# Reading the binding surface of YbaB through swaps in a minibinder

The surface covered here belongs to YbaB, a DNA-binding protein from Pseudonocardia. It is a long, largely helical strip of nonpolar side chains dotted with arginines, near a proline-rich N-terminal tail. An 85-residue minibinder lies along it with two helices.

Target sequence: MDPRPSRHLTGLPSAPSSSAPTDTSDVRAWLADYRGRMEELRDRAERAQAQLEGLTATASSRDGAVTVTVNGSGALLELRFGSRAEEMPRARLADLVLTLSREAAADASRQVREVVEPVTAAGRAAR

Starting binder: EEEEEEEEEEEEEELEEALREIARAMKRELRRQLEELDQMEAFLDVYKKRQKKAPGNKKKRKKYVDELLSLVKELKNEVKKQLKQ

A model of the two together, with the target as the first chain:
């Protein structure tokens, strides 16, 4: 059974090292470095949030007949038909749009996880 | 109808849950930071008490320790402010 203190010990640059400063001359340097690491953590979280809010994923048919673009939640942003779509039966076109939408949404979901993982992994690595 | 709303909410919830996960990770780190700043403040309080008895320039040492305590308290206030956001 792992004790709670080991999970709360420092490991991130924003936290004190495993040893506190031994004299006051080291404390000032530690506090200045601490402020910088705190700002970096905030900046990293803000960047990840902005990446999620601006995230898009695109899927296209091989011949370019259909291109689908979705946002990070899988909502449709753009649907484009190329000249080859003009020759497709409407039922096939509808099936292709649905297939590409699912593919784009799956890609968006993978990208979301890739953005989030580094932010949450930094906390776990602090052990 | 409620089931259909739940499915649509689940899809929107993926992105919203990711955003909440980032916020939770940030708050967890801020709480850890606050705990460490509390420990630093306690260290400086003990050091200040002991420095009153030490030989040498008491006025200069007291001023320096008081400046460090002020910095720690300033940082604690910044962390507490971010936790309320």
């Amino acid at each position: 059974m792992d004790p709670r203190p080991s999970r709360h010990l420092t490991g991130l640059p924003s936290a004190p090292s495993s040893s506190a400063p031994t004299d006051t001359s080291d404390v000032r340097a530690w506090l200045a470095d601490y402020r910088g690491r705190m700002e970096e953590l905030r900046d990293r979280a803000e960047r990840a949030q902005a990446q999620l809010e601006g995230l898009t994923a695109t899927a296209s048919s091989r011949d370019g007949a259909v291109t689908v673009t979705v946002n990070g939640s899988g909502a449709l942003l753009e649907l484009r038909f190329g000249s080859r779509a003009e020759e497709m039966p409407r039922a096939r076109l509808a099936d292709l749009v649905l297939t590409l939408s699912r593919e784009a949404a799956a890609d968006a979901s993978r990208q979301v996880r890739e953005v989030v993982e580094p932010v949450t992994a930094a906390g776990r690595a602090a052990r | 109808e409620e089931e259909e709303e739940e499915e649509e909410e689940e899809e929107e919830e993926e992105l919203e849950e990711a955003l909440r996960e980032i916020a939770r990770a940030m708050k967890r780190e801020l709480r850890r930071q606050l705990e460490e700043l509390d420990q630093m403040e306690a260290f400086l309080d003990v050091y200040k008490k002991r420095q009153k008895k030490a030989p040498g320039n008491k006025k200069k040492r007291k001023k320096y320790v008081d400046e460090l305590l002020s910095l720690v308290k300033e940082l604690k206030n910044e962390v507490k402010k971010q936790l309320k956001q």

Every structure and binding effect described here is computed, not measured. Each candidate is compared with the parent sequence, meaning the best design so far. Swaps are always in the binder, and the residues they contact are the target's.

## A25I/E36F

Binder A25 grazes target T120, and E36 rests against target A15 and P16. The candidate ranks lower, with no reliable binding pose. Added bulk may be the problem, but neither swap can be singled out.

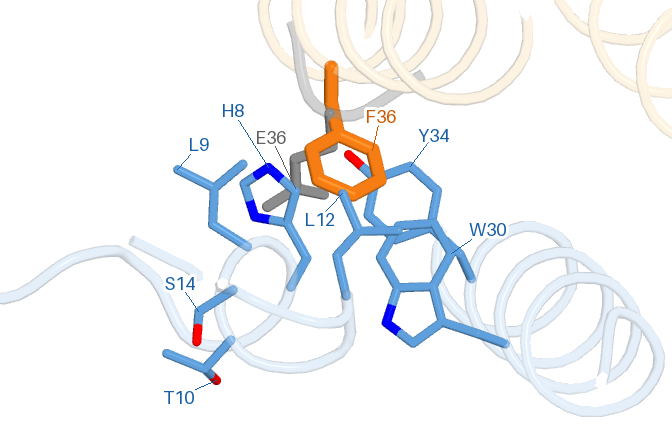
E36F near target H8, W30 and Y34, with the old side chain gray, the new one orange and target residues blue. The close-ups each come from a single predicted structure, whose polar contacts are dashed; the text counts only contacts that most of the models share.

## E14V/L44V

Binder E14 barely reaches target S109, while L44 sits on V27. The ranking is essentially unchanged, so the parent sequence stays. V14 meets target V112 and V44 keeps V27, though binder Y64 loses a hydrogen bond to the T24 backbone.

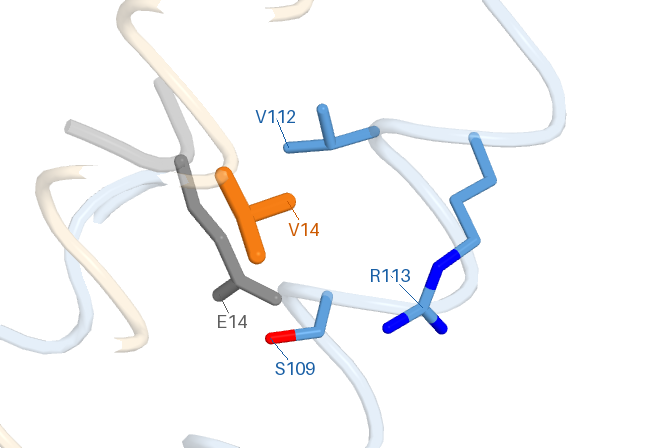
E14V beside target S109, V112 and R113.

## E21H/E78Y

Binder E21 lies against target V116 and T120, and E78 forms a salt bridge with R35. These swaps are predicted to impair binding. No dependable pose emerges, leaving no contacts to explain why.

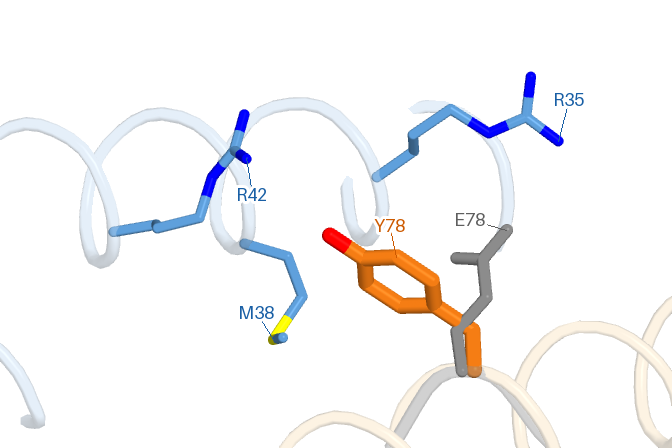
E78Y with target R35, M38 and R42.

## L19R/L75A

Binder L19 touches target Q49 and L52, and L75 touches L31 and R35. This candidate ranks higher and becomes the parent sequence. R19 stays against Q49, and A75 now meets Y34, each adding a hydrogen bond involving backbone. Binder I22 also gains target L52. The small alanine may let the second helix settle closer.

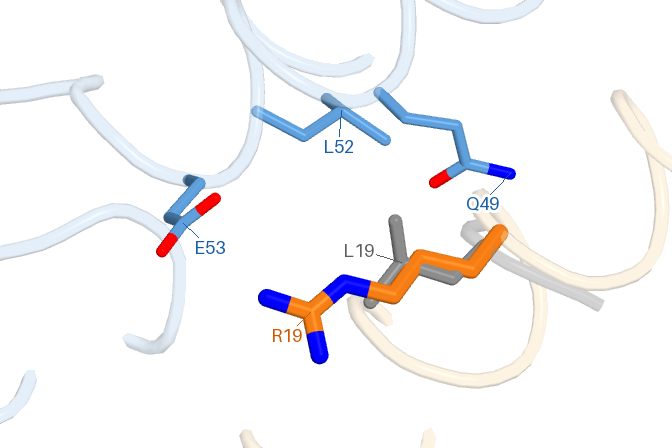
L19R next to target Q49, L52 and E53.

## E36D/F43Y

Binder E36 now rests on target W30, while F43 covers P21 through T24, plus V27. The pair is predicted to weaken binding. The pose shifts: D36 hydrogen-bonds to target Y34, Y43 touches only P13, and binder A75 loses Y34. In this setting, the new contacts apparently fail to repay those lost.

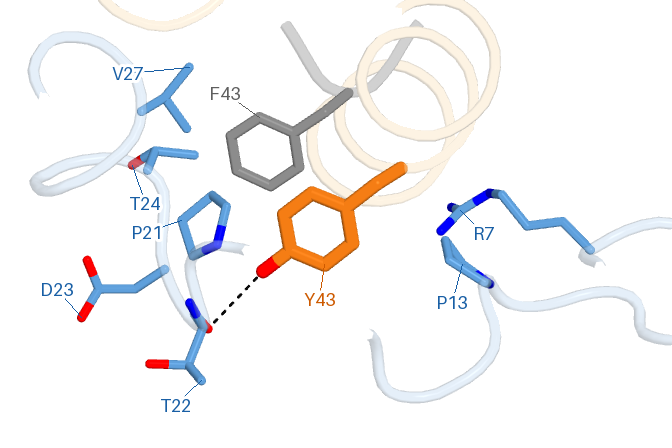
F43Y with target P13, P21, T24 and V27.

## M26Y/E78D

Binder M26 lies across target L41, R42 and A45, and E78 pairs with R35. Binding is predicted to improve, and both swaps are carried forward. Y26 covers the same patch, perhaps more fully with its broad ring. D78 has no steady contact, so that salt bridge looks dispensable. Binder E36 gains one with target R37.

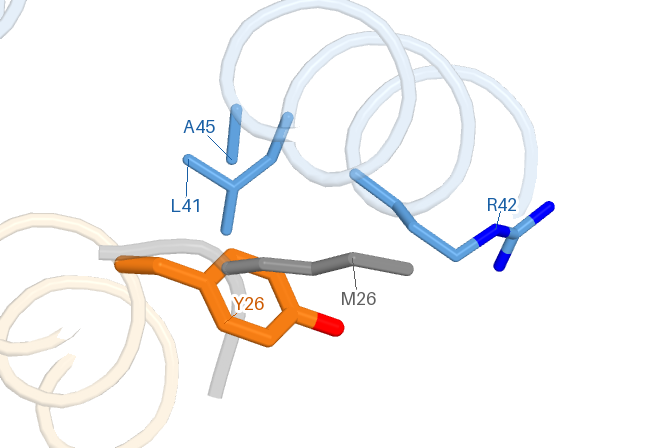
M26Y against target L41, R42 and A45.

## E21R/Y26Q

Binder E21 touches target V116, and Y26 covers L41, R42 and A45. The candidate ranks about level and is not kept. R21 retains V116, while Q26 loses only R42. A ring at binder position 26 therefore seems optional.

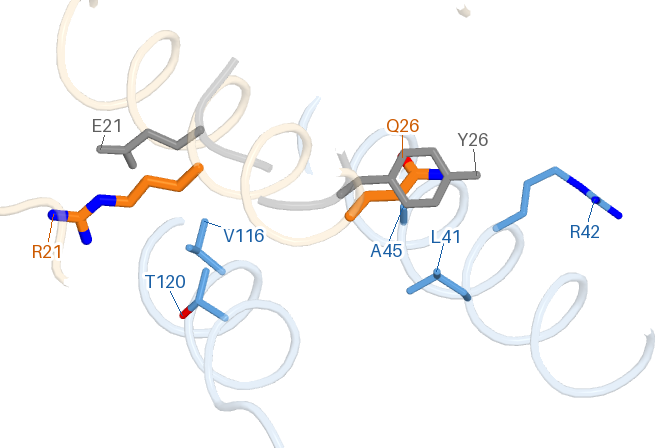
Y26Q and E21R near target L41, R42, A45, V116 and T120.

## M40D/F43Y

Binder M40 sits on target V27 and W30, while F43 by now only brushes L12. The swaps are predicted to strengthen binding, giving a new parent sequence.

The pose shifts to engage the target's tail. D40 hydrogen-bonds to both the side chain and backbone of S6. Y43 nestles among P3, R4, P5, L9 and L12 and bonds to the P13 backbone. Since F43Y was also in a lower-ranked candidate, its value may depend on D40 anchoring the tail.

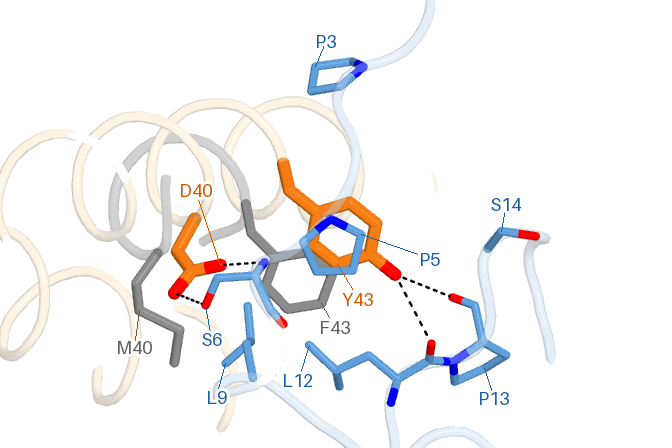
F43Y and M40D among target P3, P5, S6, L9, L12 and P13.

## E12Q/I22A

Binder E12 skims target S73, whereas I22 fits among A45, A48, Q49, L52 and V116. The candidate ranks far lower. Q12 gains a hydrogen bond to S73, but A22 hardly reaches Q49 and V119. Emptying a nonpolar pocket is the likely cost.

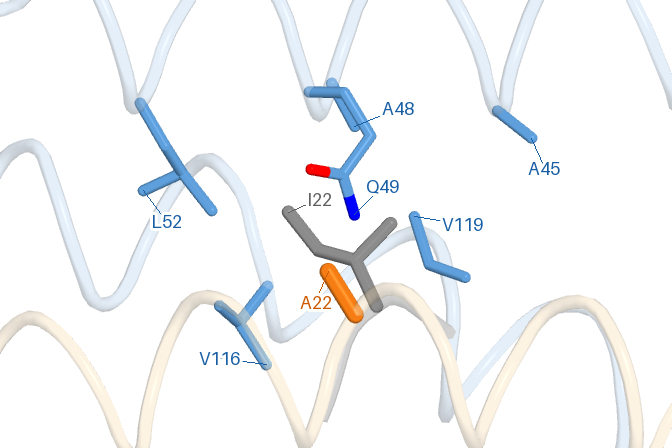
I22A amid target A45, A48, L52 and V116.

## L15K/R50Y

Binder L15 lies against target L52, G72 and S73, while R50 pairs with D2 and touches P16. Binding is predicted to weaken sharply, and no trustworthy pose is found. Putting charge on a nonpolar patch and removing a salt bridge are both plausible causes.

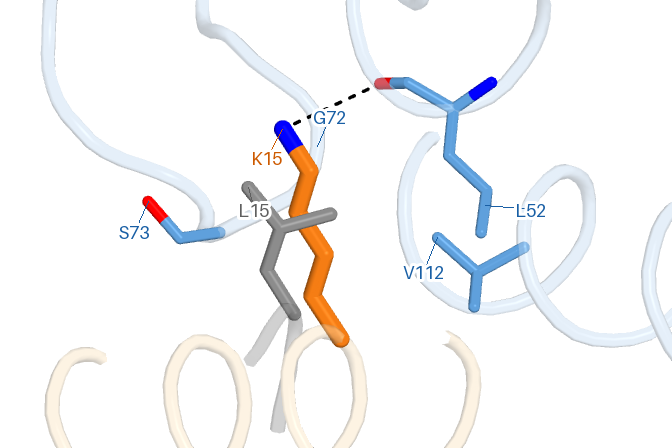
L15K near target L52, G72, S73 and V112.

## R19I/L68K

Binder R19 has a backbone hydrogen bond with target Q49, and L68 touches L9, V27 and W30. The ranking barely moves, and the parent sequence stands. I19 keeps the bond, suggesting arginine is not essential. K68 loses W30, but its long chain retains L9 and V27, and it bonds to the T10 backbone.

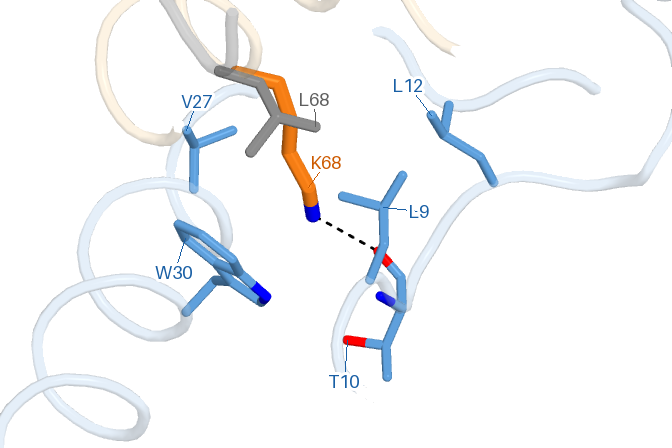
L68K with target L9, T10, V27 and W30.

## E3D/E36D

Binder E3 has no steady partner, and E36 touches target S6. This pair ranks higher and joins the parent sequence. D3 remains unengaged, while D36 contacts S6 and H8 and forms a salt bridge with R127. That makes D36 the likelier contributor. Unlike in its earlier appearance, it now has the tail beside it.

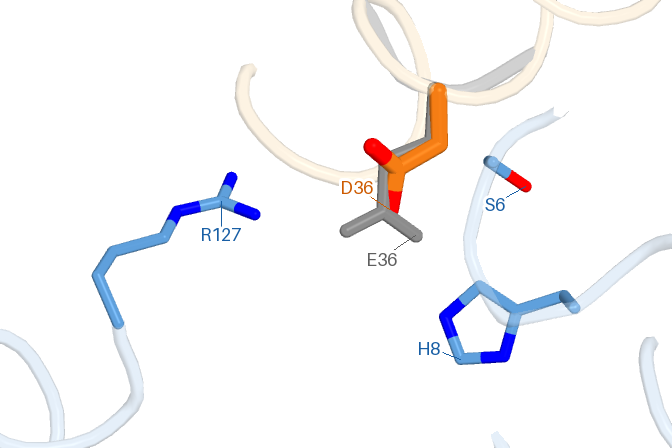
E36D with target S6, H8 and R127.

## L15F/E29A

Binder L15 contacts target L52, G72 and S73, and E29 contacts L41 and G123. Predicted binding is about the same, so neither swap is adopted. F15 covers the same patch, which seems to accept either large nonpolar residue. A29 keeps only L41.

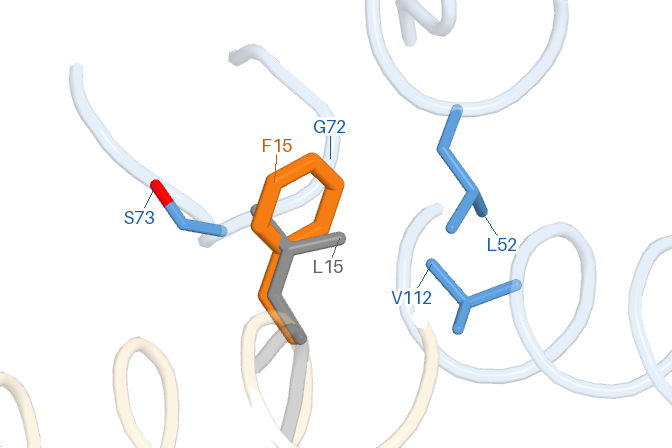
L15F against target L52, G72 and S73.

## Q39E/D40M

Binder Q39 hydrogen-bonds to the backbone of target R4 and P5, and D40 bonds to S6. The changes are predicted to impair binding greatly. The pose shifts, E39 loses steady contact, and M40 turns to P16, V27 and W30. Binder D36 also loses S6 and H8. The polar grip on the tail appears to matter more than the nonpolar contacts gained.

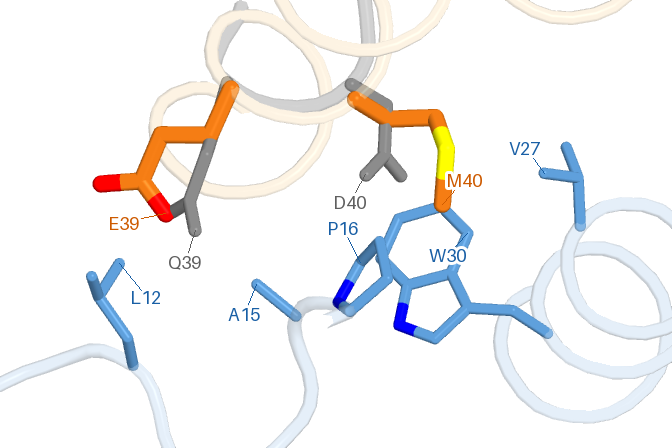
Q39E and D40M near target P16, V27 and W30, with the old binder laid onto the new pose.

## E29N/Y47K

Binder E29 touches target L41 and G123, while Y47 rests on L12 and P13. The candidate ranks lower. N29 keeps only L41, K47 finds no stable partner, and nearby tail contacts fall away. Because alanine at 29 also lost G123 without evident cost, losing the Y47 ring is the stronger suspect.

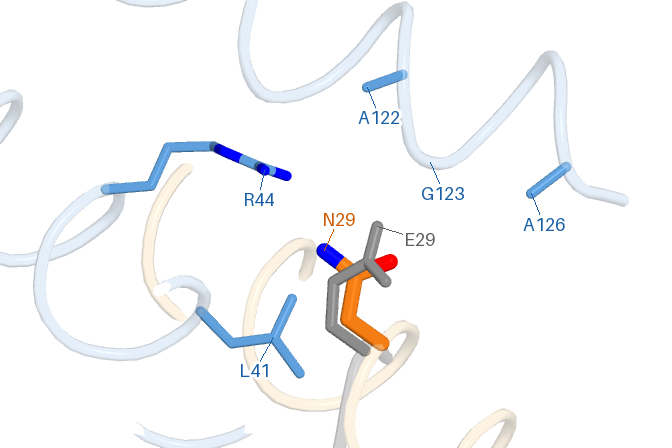
E29N near target L41, R44 and G123.

## A54L/L68I

Binder A54, in the loop between the helices, touches target P16 and S17, and L68 touches L9, V27 and W30. Weaker binding is predicted. L54 keeps the same partners, while I68 retains only V27. Both leucine and lysine at 68 reach L9, so isoleucine's shape may fit poorly, though L54 could also contribute.

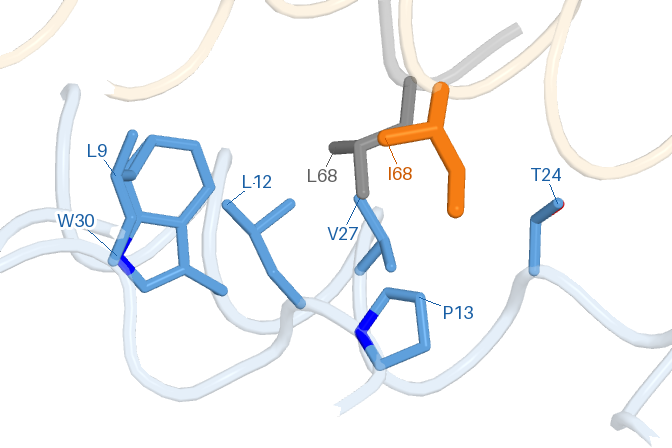
L68I with target L9, V27 and W30.

## R32Q/Q39K

Binder R32 bonds to the backbone of target G123 but sits near the like-charged R127, and Q39 holds the R4 and P5 backbone. The candidate ranks much like the parent sequence, which stays. Q32 loses steady contact, and K39 only grazes R4 and S6. Relieved repulsion may offset the lost bonds. This also points toward D40M in the earlier Q39E/D40M drop.

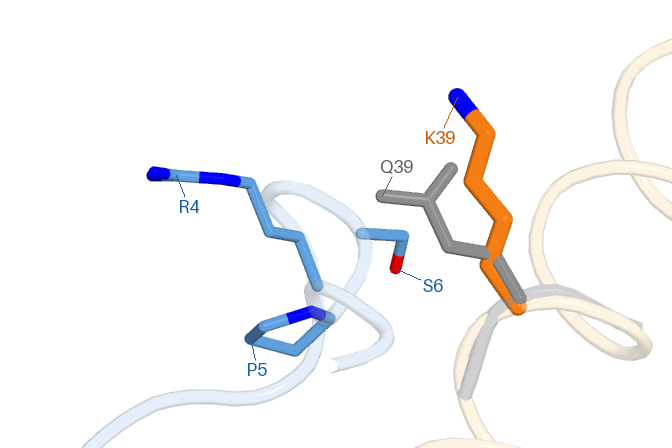
Q39K beside target R4, P5 and S6.

## R19E/Y43F

Binder R19 contacts target Q49, and Y43 sits among P3, R4, P5, L9 and L12. Little change in binding is predicted, and the swaps are dropped. E19 keeps the backbone bond despite the charge reversal. F43 keeps the same neighbors, suggesting that the ring matters more than the hydroxyl.

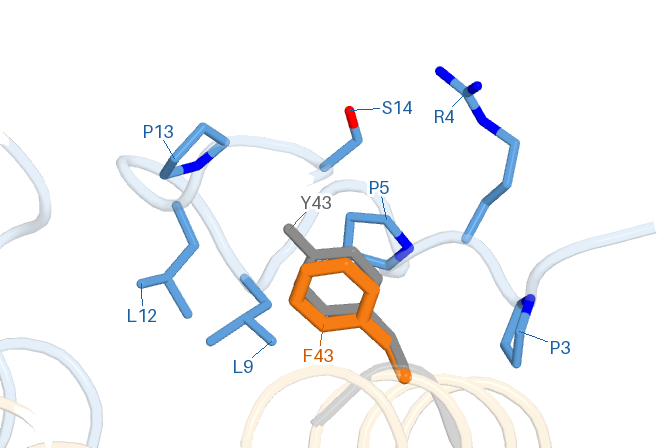
Y43F among target P3, R4, P5, L9 and L12.

## E14P/Y26F

Binder E14 now hydrogen-bonds to target S109 and forms a salt bridge with R113, while Y26 covers L41, R42 and A45. This candidate ranks lower. F26 keeps its partners, but P14 has no steady contact. Valine at 14 was tolerated in the starting design, so proline may be distorting the helix, besides removing polar contacts formed since then.

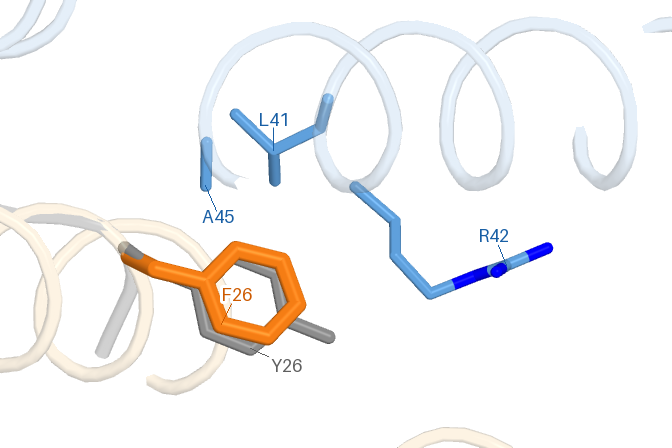
Y26F against target L41, R42 and A45.

## The final design

The overall best is the E3D/E36D candidate, which carries E3D/L19R/M26Y/E36D/M40D/F43Y/L75A/E78D relative to the start. It ranks far higher than the starting binder, with a confidently predicted interface.

Final binder: EEDEEEEEEEEEEELEEARREIARAYKRELRRQLEDLDQDEAYLDVYKKRQKKAPGNKKKRKKYVDELLSLVKEAKNDVKKQLKQ

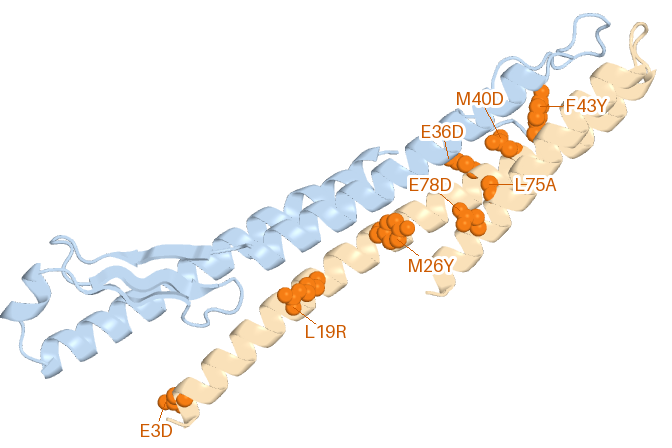
The final complex, with the target pale blue, the binder pale orange and side chains that differ from the start as orange spheres.

## What this target wants from a binder

Because the swaps came in pairs, preferences at single positions are inferences.

Along the target's helices, the predictions favor nonpolar anchors: leucine or phenylalanine at binder position 15 against target L52, and isoleucine at 22 among A45, A48 and V116. Binder position 26 covers target L41 with tyrosine, though glutamine is tolerated. On the second helix, a long side chain at 68 reaches target L9 and V27, and alanine at 75 fits against Y34. Binder position 19 accepts very different chemistries.

At the target's tail, the predictions favor short acidic residues beside aromatic rings. Binder D40 holds target S6, and, with the tail in place, D36 pairs with R127. Tyrosine or phenylalanine at 43 and tyrosine at 47 give the tail's prolines and leucines a surface to lie on.

They disfavor shrinking binder I22, returning D40 to methionine, lysine at 15 or 47, and proline at 14. Isoleucine at 68, phenylalanine at 36 and replacing binder R50, the partner of target D2, also call for caution.